Designing a minibinder against a PaaI family thioesterase

The target was a PaaI family thioesterase from Eubacteriales, and the sequence used may be one domain of the protein. Its site was mostly helical, with a nonpolar stretch bordered by charged residues and loops.

Target sequence: MDYKKMLEEKKRLSEGTDDKSQKIMEQVIRRVIAGDWNMTPDGTKAEKAGVQTSKDRGPRIHDMMRKEFVSCDEEKGILTLAFEVEEWELNPNGVMHGGLIATAMDTTCGMLVRYLSGKLGASTISLNVDYLRPVPLGDRLLVTARVLRIGRKVANLTAEAVRASDGKTADAAAAVFYLGE

Starting binder, 94 residues: MRRRLSREERFELAREIYQLVSEVFQEAEIDDEERAEQIFFFIALAFLARGDDERFRAYARKALDKLEEVLRELPPEYRPALDRARELKRRLRA

A model of the two together, with the target as the first chain:
Amino acid sequence: MDYKKMLEEKKRLSEGTDDKSQKIMEQVIRRVIAGDWNMTPDGTKAEKAGVQTSKDRGPRIHDMMRKEFVSCDEEKGILTLAFEVEEWELNPNGVMHGGLIATAMDTTCGMLVRYLSGKLGASTISLNVDYLRPVPLGDRLLVTARVLRIGRKVANLTAEAVRASDGKTADAAAAVFYLGE
Amino acid sequence: MRRRLSREERFELAREIYQLVSEVFQEAEIDDEERAEQIFFFIALAFLARGDDERFRAYARKALDKLEEVLRELPPEYRPALDRARELKRRLRA
Repeated sequence: MDYKKMLEEKKRLSEGTDDKSQKIMEQVIRRVIAGDWNMTPDGTKAEKAGVQTSKDRGPRIHDMMRKEFVSCDEEKGILTLAFEVEEWELNPNGVMHGGLIATAMDTTCGMLVRYLSGKLGASTISLNVDYLRPVPLGDRLLVTARVLRIGRKVANLTAEAVRASDGKTADAAAAVFYLGE
Repeated sequence: MRRRLSREERFELAREIYQLVSEVFQEAEIDDEERAEQIFFFIALAFLARGDDERFRAYARKALDKLEEVLRELPPEYRPALDRARELKRRLRA
């Protein structure tokens, strides 16, 4: 299972480093995973670091969707992100748009795969989402992705989203990612 | 014509950079949280890019450039760490 090799890489990365450095690194990794890239190459916090910065570029969907790191279990291959449900994300019935729910699921799966595989270019082949319950304005959608397998070129994941307000499952997904050459 | 690093070479290089940064900040008792986060941020991105030669090299170099800035501000006893950082940068160009 390629997944165990990736787990060993994560363990080896921090071997021999002091506790303070490890805490900072854990905090930074959480922010990178959550897309909180407000550290730039020149050290300013006003711009997202590692993202193309251009005064011509408008906001991207990942910039607009507010999200937060919740947890990651590297040994089990599980990542949870929280997504705020804001007014611009609502469909005409006043609940979270299914396309943005799919975006949240895709984002969580993709970040987990990229983190574990080390392949930032990994891209979605398929995403199937079942919409089981509405997600209302002001709630938080807790998306949990789980790796089923990471092969050489393809990764398979599942995801489940629950509403933070009552813990009920709102959505379920299956995803396949291409890891590249 | 630049040779591509292997995934294992990139991982080991990321680990060496991380260890060097940790040692410098611990030994010099640097408590500038913002500066530490900047350097570790680029190390994290390099690790996340270990499967991608071009992106890895870019992020690893940025981490080392920032570390060099720190080392130039430190007393001469840190010259060996500066030399090591420069050696690691040369390996990114090989």

At the outset, the binder's first helix lay along the target from E9 to M25. Its second helix covered target M25, V28, V32 and W37, reaching Y115 and L120, and the following loop hydrogen-bonded to the target backbone near G118. All structures and changes in binding came from computation, with nothing measured at the bench. Each round made a pair of mutations in the reference, meaning the best design so far, and was judged against it.

Round 1 introduced A14R and K62L, and the pair was predicted to be strongly deleterious. Binder A14, in the first helix, had only grazed target L13, while binder K62, in the third, had grazed target P41. The variant could not be placed reliably on the target. A long, charged arginine may not fit where alanine sat, but such faint contacts explain little.

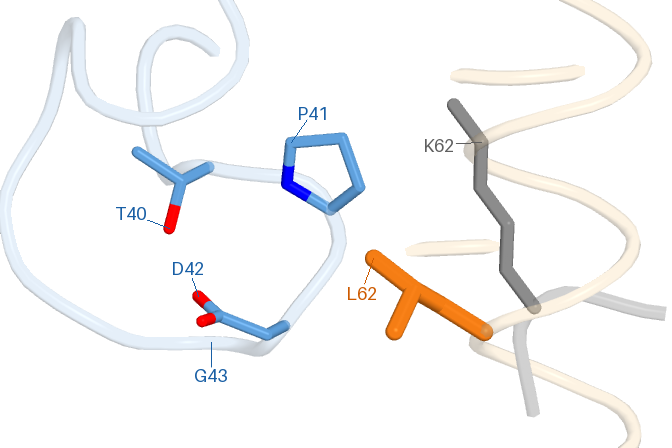
K62L near target T40, P41, D42 and G43, with the old side chain in gray, the new one in orange and target residues in blue. These views use one predicted model apiece and draw its polar contacts as dashes; a bond that most other predictions lack is treated as absent in the text.

In round 2, Y18F with Q38E outperformed the reference in silico by a wide margin. Binder Y18, in the first helix, had rested against target L13, S14, T17 and M25, and phenylalanine kept these neighbors while adding S21. Dropping the hydroxyl plausibly spared the cost of burying a polar group. In the second helix, binder Q38 had touched target M39 and hydrogen-bonded to the G43 backbone, whereas glutamate found no lasting partner. Elsewhere, binder F47 and R50 picked up target Y115. The gain could not be assigned to either mutation alone, and both were carried into the new reference.

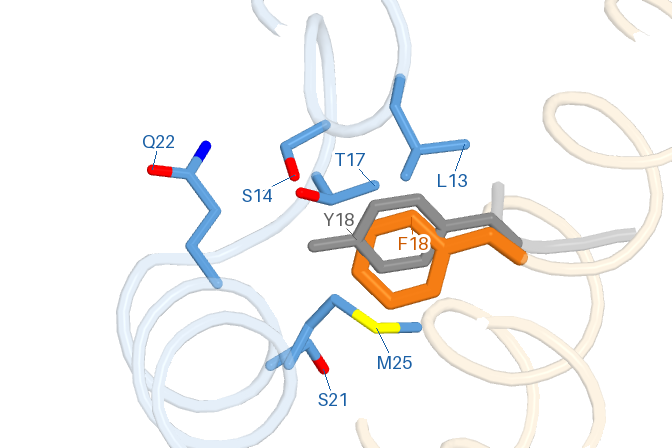
Y18F among target L13, S14, T17, S21 and M25.

L45Y and F47W, tested in round 3, left the binder less likely to bind, by the model. Both lay in the second helix. Tyrosine at 45 kept leucine's contact with target W37 and added V32. Tryptophan at 47 retained target K10, L13 and Y115 but traded E9 for M6. Meanwhile, binder R7 lost its hydrogen bond to the backbone of target S117. The larger rings may have found new neighbors at the expense of the surrounding fit.

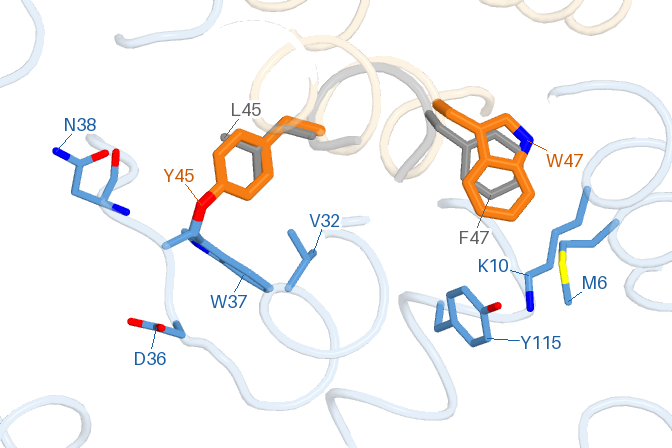
F47W and L45Y with target M6, K10, V32, W37 and Y115.

Round 4 combined F18I with F41E and was expected to reduce affinity sharply. Binder F18 had spread across the target from L13 to M25, and binder F41 had leaned on target V32 and W37. No dependable complex emerged. Isoleucine lacks a broad, flat face, and glutamate would bring charge onto a greasy patch, so either could have been responsible.

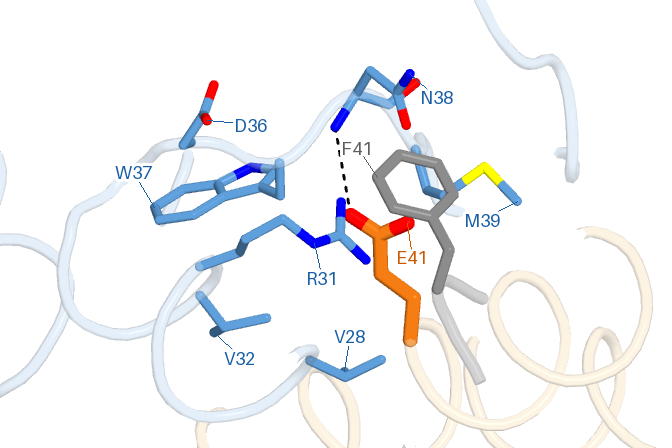
F41E beside target V28, R31, V32, W37 and M39.

The round 5 variant, Q19M with L45V, underperformed badly in silico. Binder Q19 had hydrogen-bonded to the backbone of target E15, while methionine merely brushed E15 and T17. Valine at 45 still met target W37 and also touched V32. Binder R15 took up a bond to the E15 backbone but let go of target L13, and binder F47 lost target Y115. Valine's poor helix-forming tendency may have contributed, though the contacts do not account for so large a drop.

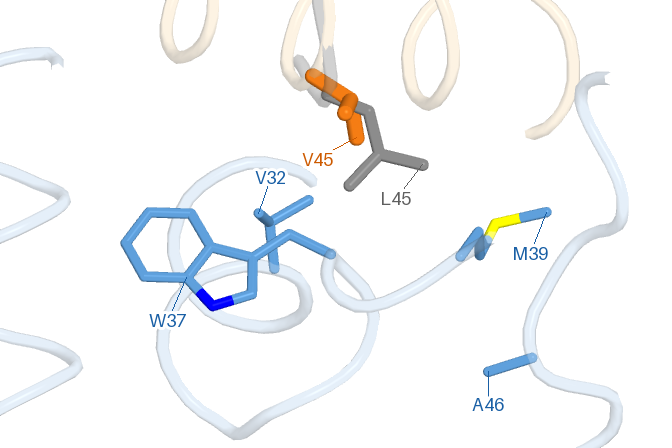
L45V next to target V32, W37, M39 and A46.

For round 6, F47T and R55N together were predicted to be highly deleterious. The ring of binder F47 had lain against target E9, K10, L13 and Y115, and binder R55, in the third helix, had touched target L120. The model gave no trustworthy arrangement for the variant. Glutamate and lysine have nonpolar stems that a ring can rest on, and threonine was probably too small to cover them. Shortening residue 55 may have added to the loss.

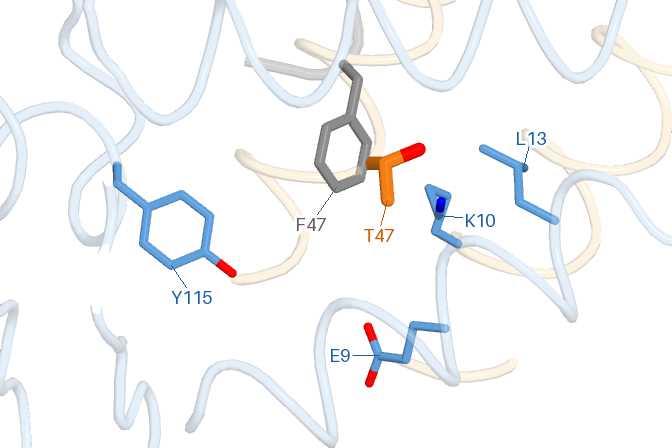
F47T with target E9, K10, L13 and Y115.

Round 7 paired R15Q with F47Y, making the design far less likely to bind, by the model. Binder R15 had lain along target R12 and L13, despite sharing a charge with R12. Glutamine would remove that repulsion but offer less side chain for packing, and tyrosine would add a hydroxyl to the ring at 47, near target L13. With no reliable placement of the binder, both explanations remained conjecture.

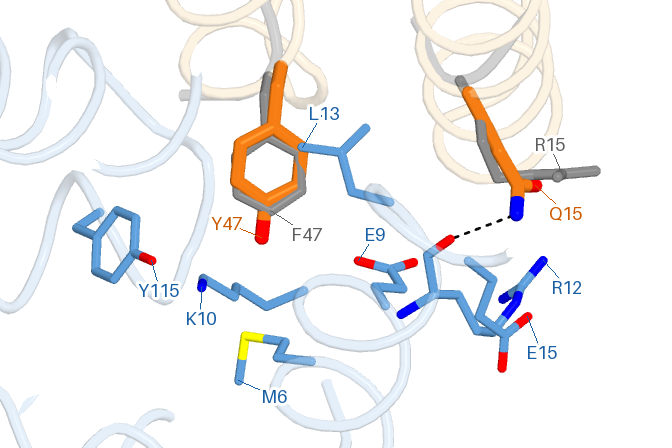
F47Y and R15Q near target E9, K10, R12, L13 and Y115.

R7N and S22K followed in round 8, and a steep fall in affinity was expected. Both altered polar contacts of the first helix. Binder R7 had formed a salt bridge with target E9 and reached the S117 backbone, while binder S22 had touched target T17 and hydrogen-bonded to S21. The complex became too uncertain to interpret. Asparagine has neither arginine's charge nor its reach, and lysine may have crowded a spot suited to serine.

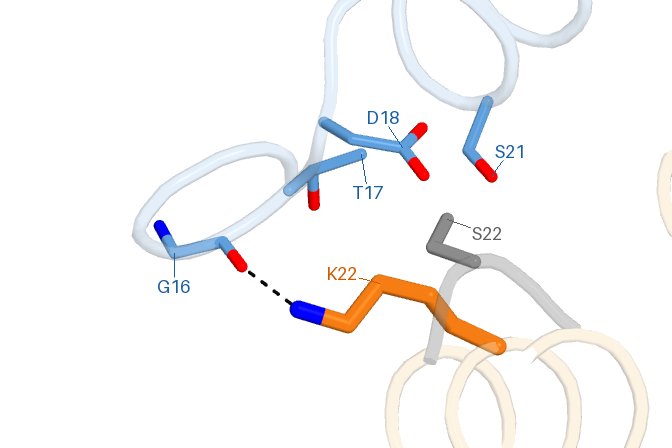
S22K beside target G16, T17, D18 and S21.

In round 9, F11E plus L48D fell far short of the reference in silico. Binder F11 had covered target E9, R12 and L13, and binder L48, late in the second helix, had nestled against target Y115 and L120. The variant settled into no convincing position. Aspartate would be costly to strip of water among those nonpolar side chains, and glutamate at 11 could have been repelled by target E9.

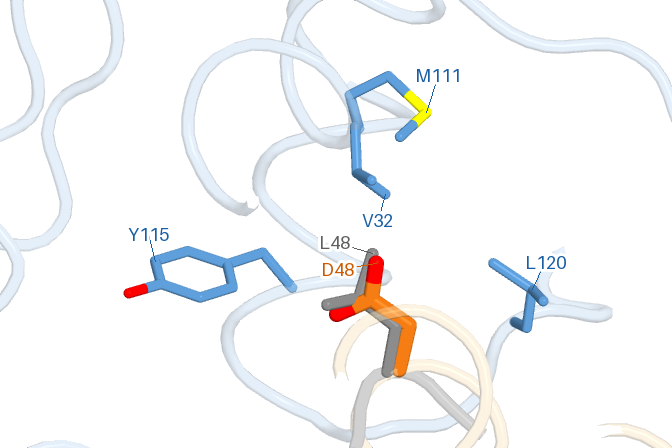
L48D, overlaid on the earlier design's pose, with target V32, M111, Y115 and L120.

Round 10 tried F11L and K62A, which were jointly predicted to be beneficial. Leucine at 11 kept target E9 and R12 but gave up L13. Binder K62 had held no stable contact in the reference, and alanine lightly touched target A49. Around them, binder E38 gained target T40, binder F41 regained M39, and binder F47 exchanged Y115 for M6. The close approach of like charges between binder R15 and target R12 also disappeared. Smaller side chains may have let the helices settle more comfortably, although their separate effects were unknown. Both mutations joined the reference.

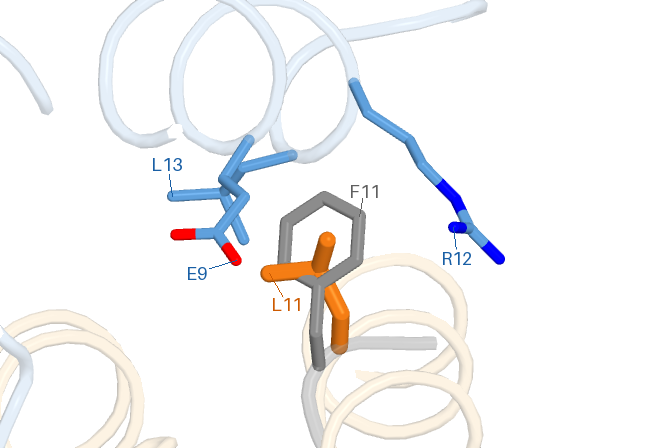
F11L against target E9, R12 and L13.

With A14L and L48F, round 11 was much less likely to bind, by the model. Leucine at 14 only skimmed target L13, as alanine had. Phenylalanine at 48 kept target L120 but left Y115 for I29, V32, I33 and G118, and the binder shifted on the target. Binder R7 lost its bond to target S117, and binder E38 parted from target T40. The ring seemed to need more room than leucine's niche offered.

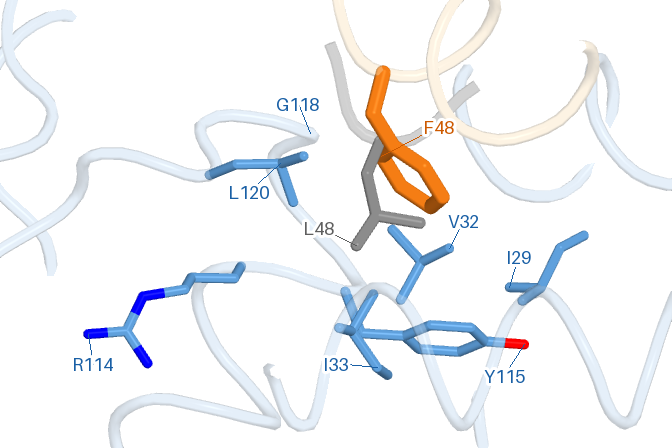
L48F among target I29, V32, I33, Y115, G118 and L120.

Round 12 put L48F alongside R55K and was predicted to be severely deleterious. Here the ring at 48 abandoned both target Y115 and L120 for M6 and I29. Binder R55 had just reached target L120 and G121, whereas lysine made no persistent contact. The links to target S117 and T40 vanished again, and binder A49 came away from target L120. Similar losses with a different partner mutation cast suspicion on the phenylalanine.

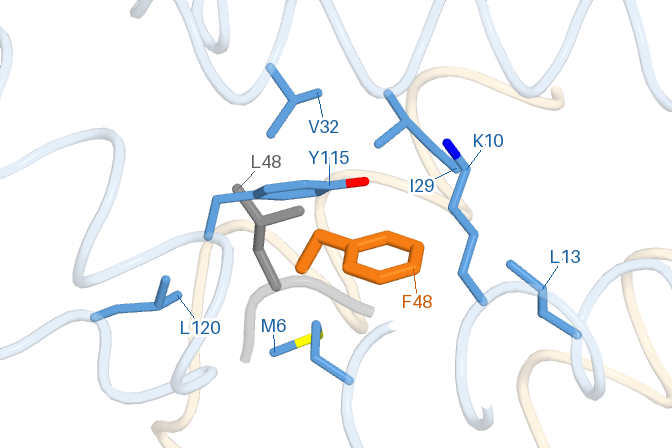
L48F with target M6, I29, V32, Y115 and L120.

In round 13, L48F and R84E were expected to reduce affinity greatly. Binder position 84, in the fourth helix, had no regular contact with the target before or after. Phenylalanine at 48 touched target M6, I29, V32, I33, G118 and L120, but the binder moved and the same links to target S117 and T40 were lost. This pointed more firmly to L48F, although R84E could have affected the binder's own fold.

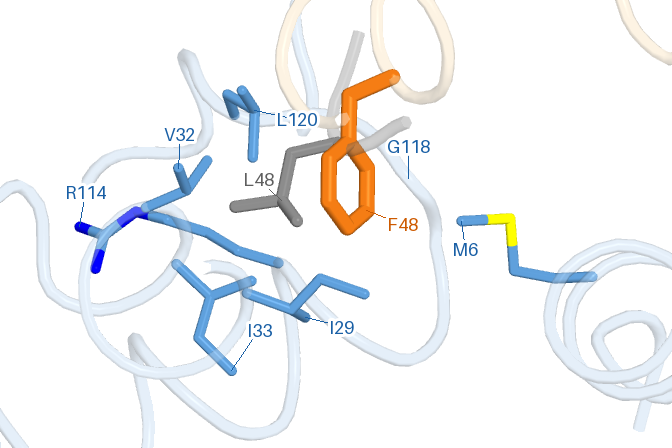
L48F surrounded by target M6, I29, V32, I33, G118 and L120.

F40I with L48K, in round 14, underperformed heavily in silico. Binder F40, in the second helix, had spanned target S21, I24, M25 and V28, and binder L48 had sat against target Y115 and L120. No credible binding arrangement was found. Isoleucine would probably cover less of the target helix than the ring did, and lysine would bring a charge into nonpolar surroundings.

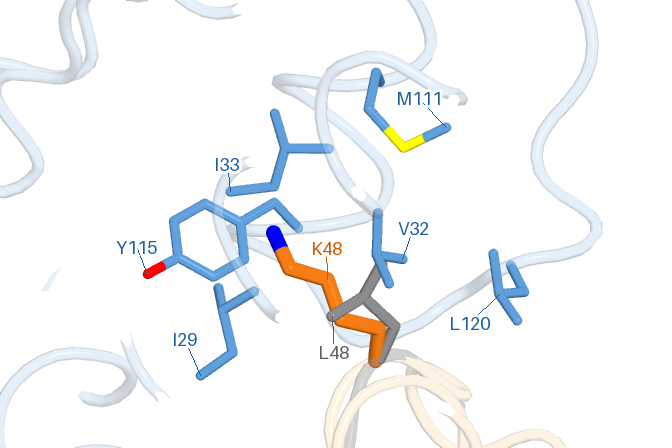
L48K, superimposed on the earlier design's pose, near target I29, V32, M111, Y115 and L120.

Round 15 brought together Q26K and L48F, and the model rated binding far less likely. Binder Q26, in the first helix, had scarcely reached target D18, while lysine packed against it. Phenylalanine at 48 again left target Y115 for the region around I29, V32 and I33, with a displaced binder and no link to target S117 or T40. Any benefit from placing lysine beside an aspartate was apparently outweighed.

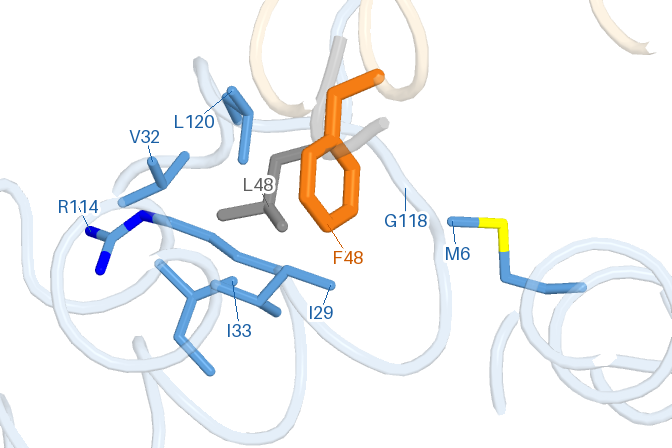
L48F near target M6, I29, V32, I33 and L120.

The mutations of round 16, L45E and A62P, were predicted to be very deleterious. Binder L45 had rested on target V32 and W37, and binder A62 had lightly met target A49. The binder's position could no longer be modelled with confidence. Glutamate is a poor match for that hydrophobic patch, and proline, which cannot donate a backbone hydrogen bond, could have distorted the third helix.

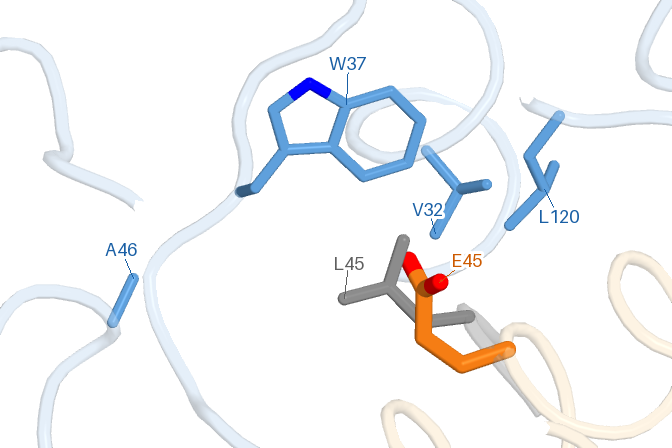
L45E facing target V32, W37, A46 and L120.

Round 17 tested E34D with F47Y, and affinity was expected to drop substantially. Binder E34, early in the second helix, had faintly touched target P41, and the shorter aspartate lost even that. Tyrosine at 47 held target E9, K10 and L13 but not M6. Binder F40 also lost target V28, and binder L48 exchanged target L120 for V32. Taken with round 7, this suggested that a hydroxyl at 47 disturbed the packing, though it was never tested alone.

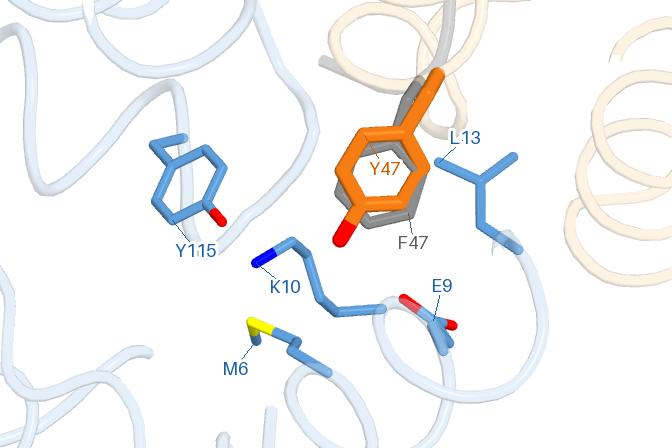
F47Y beside target M6, E9, K10, L13 and Y115.

In round 18, E34I and F40Y greatly underperformed the reference in silico. Binder E34 had been peripheral, near target P41, while binder F40 had lain across target S21, I24, M25 and V28. The variant yielded no reliable complex. A hydroxyl on that largely nonpolar surface is one possible cause, and replacing a helix-friendly glutamate with a branched, greasy isoleucine is another.

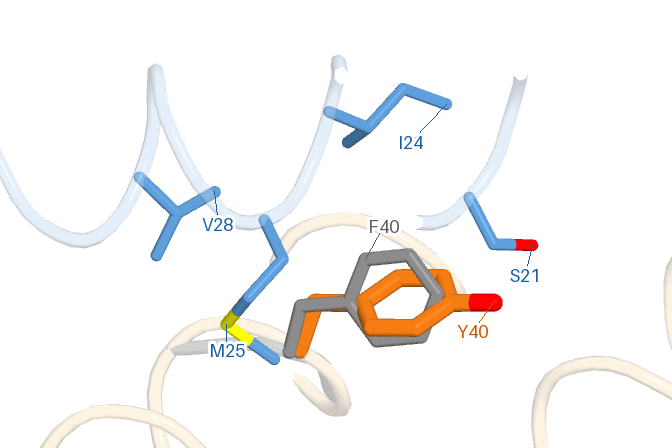
F40Y, laid over the earlier design's pose, with target S21, I24, M25 and V28.

The best design overall was the reference from round 10, carrying F11L, Y18F, Q38E and K62A. It far outperformed the starting binder in silico, and its interface was modelled with confidence.

Final binder: MRRRLSREERLELAREIFQLVSEVFQEAEIDDEERAEEIFFFIALAFLARGDDERFRAYARAALDKLEEVLRELPPEYRPALDRARELKRRLRA

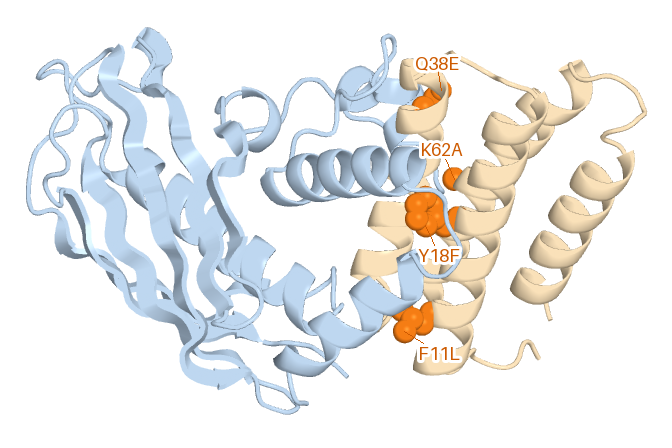
The whole final complex, with the target in pale blue, the binder in pale orange and side chains that differ from the start as orange spheres.

For this target, the predictions favored a closely fitted hydrophobic core: phenylalanine at binder positions 18 and 40 around target M25, at 41 against target V32 and W37, and at 47 against target L13 and its neighbors. They favored leucine at binder 45, beside target W37, and at 48, against target Y115 and L120. Around this core, the best design kept binder R7 and R50 paired with target E9 and bonded to the backbone between target Y115 and S117. Binder E8 and E12 paired with target R12, binder E37 with target R31, and binder S22 hydrogen-bonded to target S21. Leucine at binder 11, glutamate at 38 and alanine at 62 all arrived in favorable pairs.

The predictions argued against charges at binder 41, 45 or 48, hydroxyl-bearing rings at 18, 40 or 47, and trading the core phenylalanines for smaller branched residues. Since mutations always came in pairs, these preferences are inferences. The most consistent warning was phenylalanine at 48, which often touched more of the target yet always came with the loss of other contacts and much weaker predicted binding.